The target is a Roadblock/LAMTOR2 domain-containing protein from Deinococcus.

Target sequence: MQQIKGDRITSESQNYVSFDTGGLPLGIQKTLDAESVIISYDLRDYEGLYDQHREQILDLINSVALRHRQICFLIDRERLLICNKFYVSPETDALNLFTAQLQAIHDALLDYLTTVQEAPETAWLREARAAYLRQQPRPQA

Starting nanobody binder, numbered sequentially along the chain: EVQLVESGGGLVQTGDSLRLSCAASGSIDSLALWAWFRQAPGKQRELVARVFASGSAIYADFAKVRFTISRDTAKQTVYLQMSSLRPEDTAVYYCAVADIVNRYWGQGTQVTVSS

This is the structural model for those sequences.
Amino acid sequence: MQQIKGDRITSESQNYVSFDTGGLPLGIQKTLDAESVIISYDLRDYEGLYDQHREQILDLINSVALRHRQICFLIDRERLLICNKFYVSPETDALNLFTAQLQAIHDALLDYLTTVQEAPETAWLREARAAYLRQQPRPQA
Amino acid sequence: EVQLVESGGGLVQTGDSLRLSCAASGSIDSLALWAWFRQAPGKQRELVARVFASGSAIYADFAKVRFTISRDTAKQTVYLQMSSLRPEDTAVYYCAVADIVNRYWGQGTQVTVSS
Repeated sequence: MQQIKGDRITSESQNYVSFDTGGLPLGIQKTLDAESVIISYDLRDYEGLYDQHREQILDLINSVALRHRQICFLIDRERLLICNKFYVSPETDALNLFTAQLQAIHDALLDYLTTVQEAPETAWLREARAAYLRQQPRPQA
Repeated sequence: EVQLVESGGGLVQTGDSLRLSCAASGSIDSLALWAWFRQAPGKQRELVARVFASGSAIYADFAKVRFTISRDTAKQTVYLQMSSLRPEDTAVYYCAVADIVNRYWGQGTQVTVSS
């Protein structure tokens, strides 16, 4: 079986491929036993921020998630996982289904990114990130 | 090189309608998000509406009833239909496009609503 290679592929195994999509890791995983596919973005958006800003972070994530109800937004402290899972059967037009699911998660990701980067109501997050990064020691050479 | 050019702005009276258009020169990712923002004098720029590649749209609260965003992907154009205009809608309206990496902004078009 030939594998597709390109500038954006960052990891590959028999059932998993990851890509660099504009500096963000996109993962695509096929499960072995259920013939399902998981498309995911795994973001470390809240490093050092979760404990002090828990309520605001959860409110922010929920507000975006309500606009994309077919997409899972899961937060584990400093990590945000944006993902969906869907099943493929022999009767399924797999290309059309995969394309639709990729478009849906891409819409959710762009909504999230533009909200946290540009919306006035999320300015507190940009300020908190800047403050946290200024406090971090530089790595040793 | 991508440039966004807004059109359709102008001076109108309270209660009037306007349709804004924004077209891209150069190639835009077909999955990109298109949006309208506005900025009144002395105020921060605010979202009016955005439309995703799927065709779904998000509106600011002030826009939900009176404004409609739409896009024509083949023409690389976004529209904002504005109805029942009020003096507080007076602002420079900006077209914006975003993909994962790139952000593009238009020069803006002035909309002025007289009482």

All structures and binding effects described here are computed predictions, and none has been measured.

## Variant 1

The starting design, which serves as the first template, receives A53Y and S54H in CDR2. Binder Ala53 grazes target Gln103 and Asp107, and Ser54 forms a hydrogen bond to Asp107.

The variant is predicted to bind far worse, and both mutations are dropped. The model cannot place it reliably on the target, so its contacts are unknown. Two rings replacing small side chains may crowd the target helix and cost the serine's hydrogen bond.

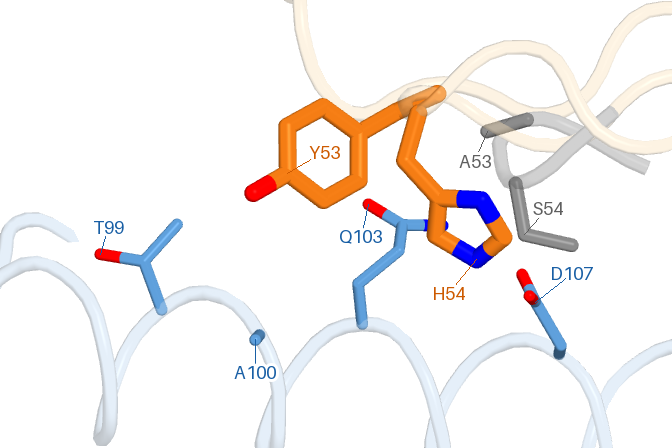
A53Y and S54H near target Gln103 and Asp107, with old side chains in gray, new ones in orange and target residues in blue. Each close-up shows one of several predicted models, with close polar atoms joined by dashes; the description keeps to bonds found in a majority of the models.

## Variant 2

L33G in CDR1 is combined with F52I and S54A in CDR2. In the template, Leu33 rests against target Leu110, Phe52 lies across target His68, Asp107 and Asp111, and Ser54 bonds to Asp107.

By the model, this combination is much less likely to bind, and the template stands. No dependable binding mode emerges. Removing a hydrophobic side chain, a flat ring and a hydroxyl together plausibly leaves too little to hold the target.

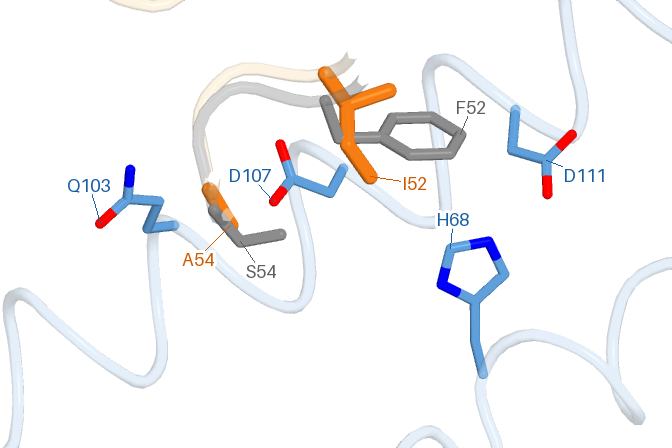
F52I and S54A beside target His68, Gln103, Asp107 and Asp111.

## Variant 3

I100L and R103N both alter CDR3. Binder Ile100 sits among target Thr21, Gly22, Leu24, His106 and Leu109, while Arg103 makes a hydrogen bond to target Gln117 and a salt bridge to Glu118.

A much weaker binder is expected, so neither mutation is kept. Its position on the target is uncertain. Asparagine is uncharged and probably too short to replace arginine, and leucine, branching differently from isoleucine, may fit the hydrophobic patch less well.

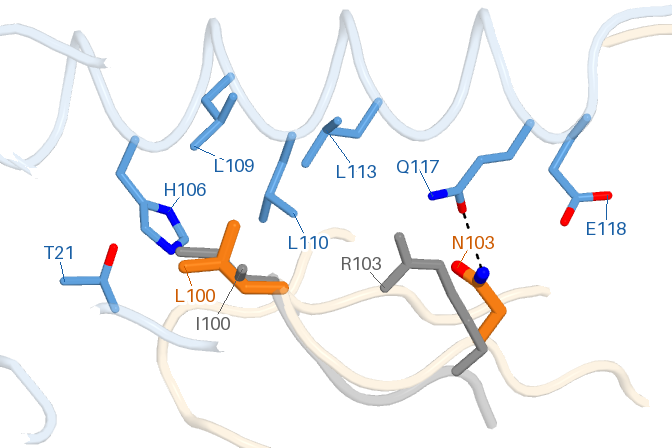
I100L and R103N with target Thr21, His106, Leu109, Gln117 and Glu118.

## Variant 4

This variant pairs L33I with R50Y. Binder Leu33 contacts target Leu110, and Arg50 in CDR2 forms a salt bridge with target Asp111 and a hydrogen bond with Thr114.

The pair is predicted to be very harmful and is discarded. The model settles on no convincing complex. Tyrosine removes a positive charge facing an acidic stretch of helix, a plausible cause, although isoleucine may also contribute.

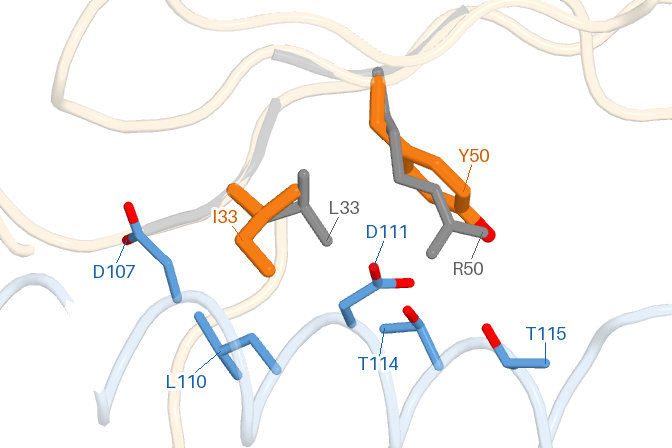
R50Y and L33I, overlaid on the template's pose, near target Leu110, Asp111 and Thr114.

## Variant 5

L33V, A53G and R103Q each shorten a side chain. The template's Leu33 touches target Leu110, Ala53 brushes target Gln103 and Asp107, and Arg103 engages target Gln117 and Glu118.

Binding is predicted to be far worse, leaving the template unchanged. No trustworthy arrangement is found. Glutamine can donate hydrogen bonds but cannot keep the salt bridge to Glu118, which may account for part of the decline.

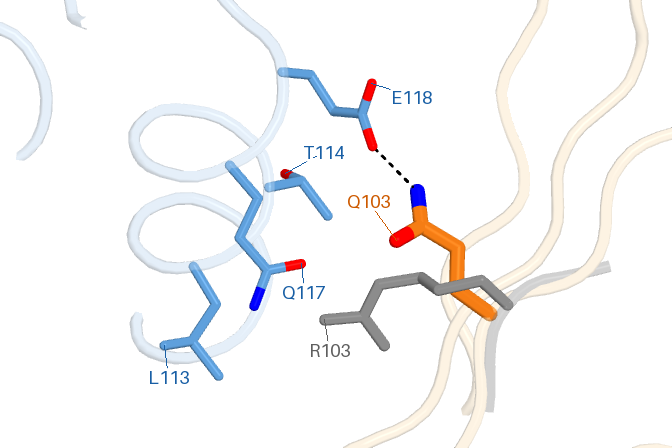
R103Q beside target Leu113, Thr114, Gln117 and Glu118.

## Variant 6

S30P and L31F in CDR1 accompany A53G. Binder Ser30 has no persistent target contact, Leu31 lies against target Gln103 and His106, and Ala53 only skims Gln103 and Asp107.

This variant is predicted to bind better and becomes the template. Pro30 meets target Gln2, and Phe31 reaches target Ile4 and Leu102 while retaining Gln103 and His106. Gly53 stays in light contact with the same neighbors. The larger ring may bury more hydrophobic surface, and proline may stiffen the loop, but no mutation can be credited separately.

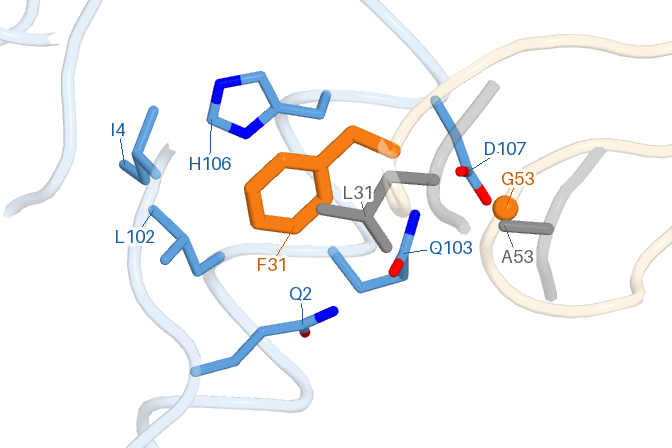
L31F and A53G with target Gln2, Ile4, Leu102, Gln103, His106 and Asp107.

## Variant 7

L33A, V101T and R103Y are introduced together. In the new template, Leu33 contacts target Leu110 and Thr114, Val101 touches target Gly22, and Arg103 bonds to target Gln117 and Glu118.

The set is predicted to be harmless but of no clear benefit, and is not adopted. Ala33 keeps Leu110, and Thr101 keeps Gly22. Tyr103 lies along Thr114, Gln117 and Glu118, with a hydrogen bond to the glutamate. Elsewhere, binder Phe37 meets Glu118, and Arg50 settles against Thr114 and moves its salt bridge from Asp111 to Glu118. Binder Phe31 loses Leu102 and His106, so gains and losses may cancel.

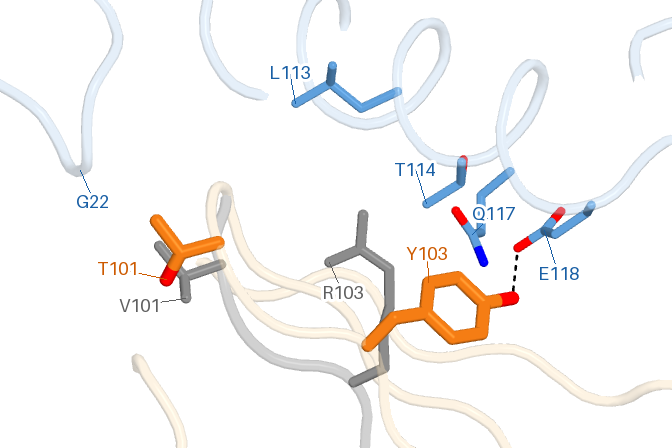
R103Y and V101T near target Gly22, Thr114, Gln117 and Glu118.

## Variant 8

L33A and R103Y are now tested with Val101 retained. They again replace the leucine beside target Leu110 and Thr114 and the arginine bonded to target Gln117 and Glu118.

The variant is about as likely to bind as the template, by the model, and is not carried forward. The contact changes repeat those of variant 7, suggesting that valine and the similarly shaped threonine are interchangeable at binder position 101. Tyrosine's long, hydrogen-bonding side chain may compensate for the lost arginine.

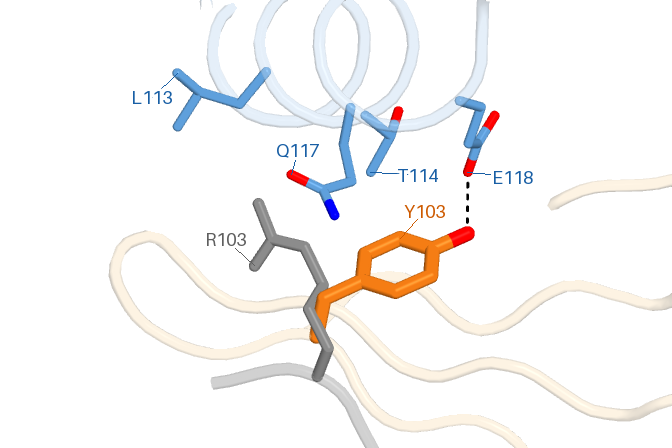
R103Y alongside target Leu113, Thr114, Gln117 and Glu118.

## Variant 9

S27I, F52N and I100V span all three CDRs. Binder Ser27 makes no lasting contact, Phe52 covers target His68, Asp107 and Asp111, and Ile100 nestles against target Thr21, Gly22, Leu24 and Leu109.

The result is expected to be a far weaker binder and is set aside. Its docking is too uncertain to interpret. Losing the ring at position 52 and shortening residue 100 could both reduce buried surface.

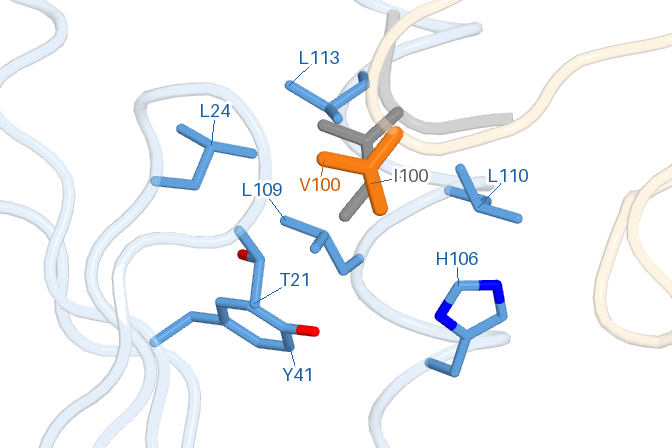
I100V among target Thr21, Leu24, Tyr41, His106 and Leu109.

## Variant 10

L33A is paired with D99T in CDR3. Binder Leu33 touches target Leu110 and Thr114, whereas Asp99 only grazes Leu110.

Together they are predicted to be helpful, and the variant becomes the template. Ala33 retains Leu110, which Thr99 still only brushes. Binder Arg50 again exchanges Asp111 for Glu118 and rests against Thr114 instead of hydrogen bonding to it. The backbone of binder Gly53 gains a hydrogen bond to Asp107, while Phe52 leaves His68.

The Arg50 shift occurs in every variant that introduces Ala33, so the smaller residue may make room for it. Removing Asp99 might also ease repulsion from the acidic target helix, though neither mutation is tested alone.

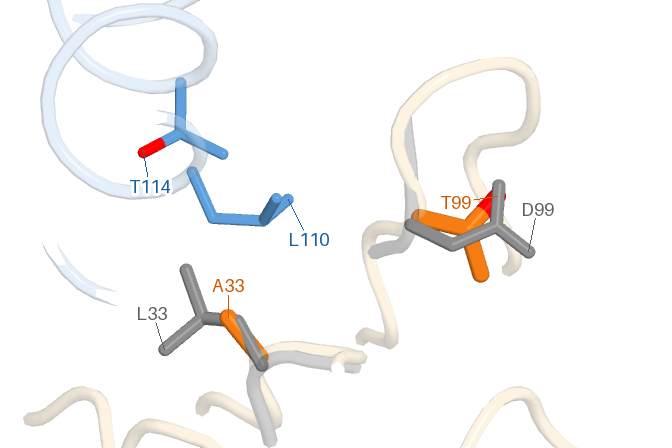
L33A and D99T next to target Leu110 and Thr114.

## Variant 11

The mutations are F31I, G53Y and S56Y. Binder Phe31 contacts target Leu102, Gln103 and His106, and both the Gly53 backbone and Ser56 form hydrogen bonds to target Asp107.

The variant is predicted to bind worse, and the template is retained. Ile31 reaches only His106. Tyr53 preserves the backbone bond and leans on Gln103, while Tyr56 gives up Asp107 and meets target Arg67. The new tyrosine contacts apparently do not offset reduced packing at position 31 and the lost hydrogen bond.

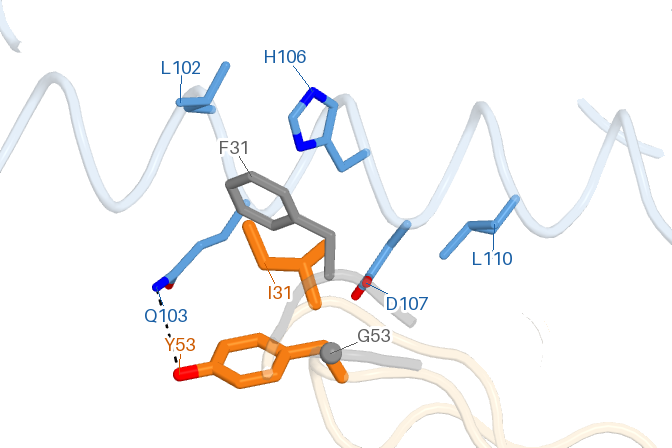
F31I and G53Y with target Leu102, Gln103, His106 and Asp107.

## Variant 12

S54N is combined with R103L. Binder Ser54 bonds to target Asp107 through both backbone and side chain, and Arg103 holds target Gln117 and Glu118.

The model makes this variant far less likely to bind, so it is dropped. Asn54 merely skims Gln103 and Asp107, and Leu103 touches Glu118 without a polar bond. Binder Ile100 loses Gly22, although Arg50 regains its hydrogen bond to Thr114. Losing polar anchors at both ends of the helix face is the likely cause.

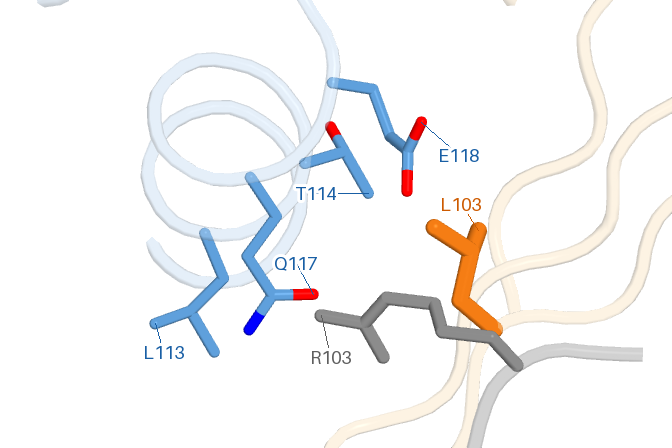
R103L near target Leu113, Thr114, Gln117 and Glu118.

## Variant 13

A33F, F52V and G53P are applied next. Binder Ala33 touches target Leu110, Phe52 lies over target Asp107 and Asp111, and the Gly53 backbone bonds to Asp107.

Predicted binding is far worse, and none is kept. The model offers no reliable placement. Phenylalanine may overfill position 33, valine covers less surface than the ring it replaces, and proline lacks the backbone NH needed to donate a hydrogen bond.

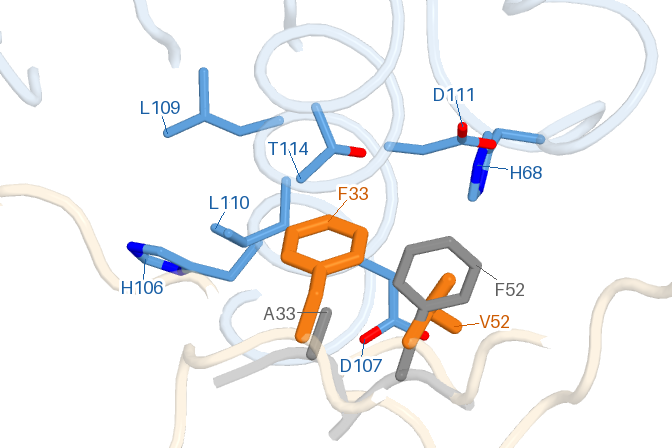
A33F and F52V, superimposed on the template's pose, near target His68, Asp107, Leu110 and Asp111.

## Variant 14

Here P30L joins A33F and G53Y. The template's Pro30 now lightly touches target Gln103, Ala33 meets target Leu110, and Gly53 bonds to target Asp107.

These mutations are predicted to be strongly harmful and are discarded. The complex is again poorly defined. Because Tyr53 is accommodated in variant 11, crowding by Phe33 is the more attractive explanation, though losing the proline could also matter.

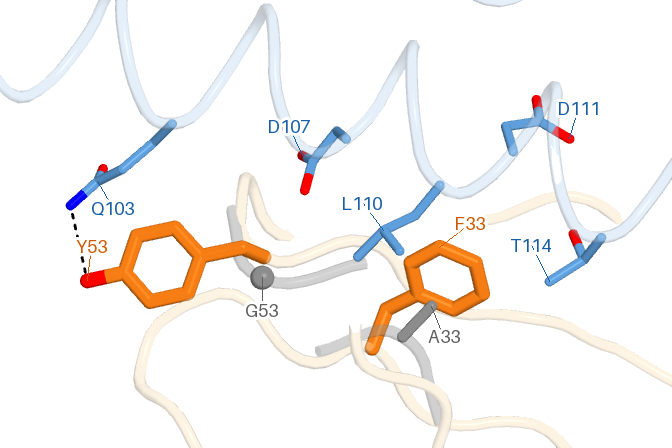
A33F and G53Y beside target Gln103, Asp107, Leu110 and Thr114.

## Variant 15

G53N, I100F and R103T are combined. Binder Gly53 bonds to target Asp107, Ile100 contacts target Thr21, Gly22, Leu24 and Leu109, and Arg103 binds target Gln117 and Glu118.

A much weaker binder is expected, and the template remains. The Asn53 backbone bonds to Gln103 instead. Phe100 keeps Leu24 and Leu109 but trades Thr21 and Gly22 for His106 and Leu110, and Thr103 scarcely reaches Glu118. Binder Phe31 loses Leu102 and Gln103, and Ser54 loses its backbone bond to Asp107. The bulkier ring may displace the binder while the short threonine forfeits an anchor.

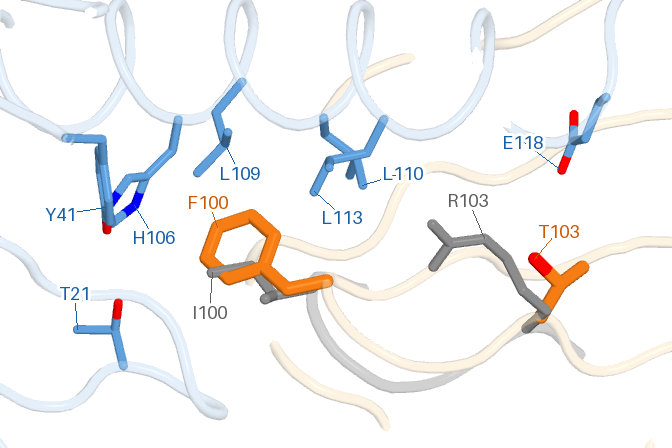
I100F and R103T with target Thr21, His106, Leu109, Leu110 and Glu118.

## Final design

Variant 10 is the best overall, carrying S30P, L31F, L33A, A53G and D99T. It is predicted to bind far better than the starting design, with a confidently modelled interface.

Final sequence: EVQLVESGGGLVQTGDSLRLSCAASGSIDPFAAWAWFRQAPGKQRELVARVFGSGSAIYADFAKVRFTISRDTAKQTVYLQMSSLRPEDTAVYYCAVATIVNRYWGQGTQVTVSS

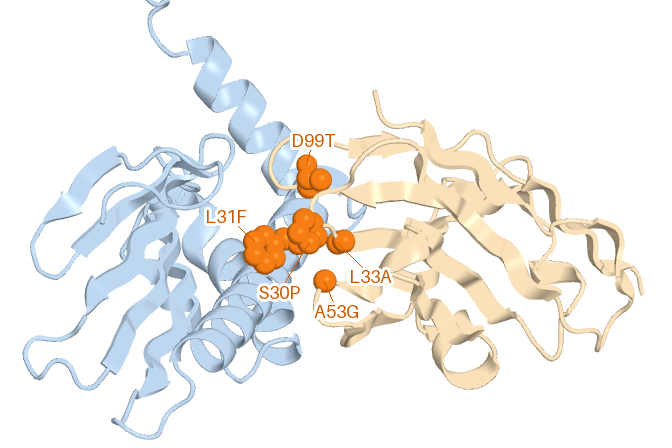
The whole final complex, with the target in pale blue, the binder in pale orange and side chains that differ from the start as orange spheres.

The predictions favor a binder that follows the target helix from Leu102 to Glu118, although combined mutations leave most single-position preferences as inferences. Nonpolar packing comes from Phe31 against target Leu102, Gln103 and His106, Phe52 over Asp107 and Asp111, Ile58 against Arg67, and Ile100 in the patch around Thr21, Leu24 and Leu109. A small alanine at binder position 33 suits target Leu110, with neutral Thr99 nearby, and position 101 accepts valine or threonine.

Target Asp107 is best served by the small hydrogen-bonding residues Gly53, Ser54 and Ser56, and target Glu118 by the long, positive Arg50 and Arg103. Tyrosine is tolerated at position 103 alongside Ala33. The predictions argue against shorter uncharged residues at 103, a ring at 33, added bulk around 53 to 56, and replacing Arg50, Phe52, Ser54 or Ile100.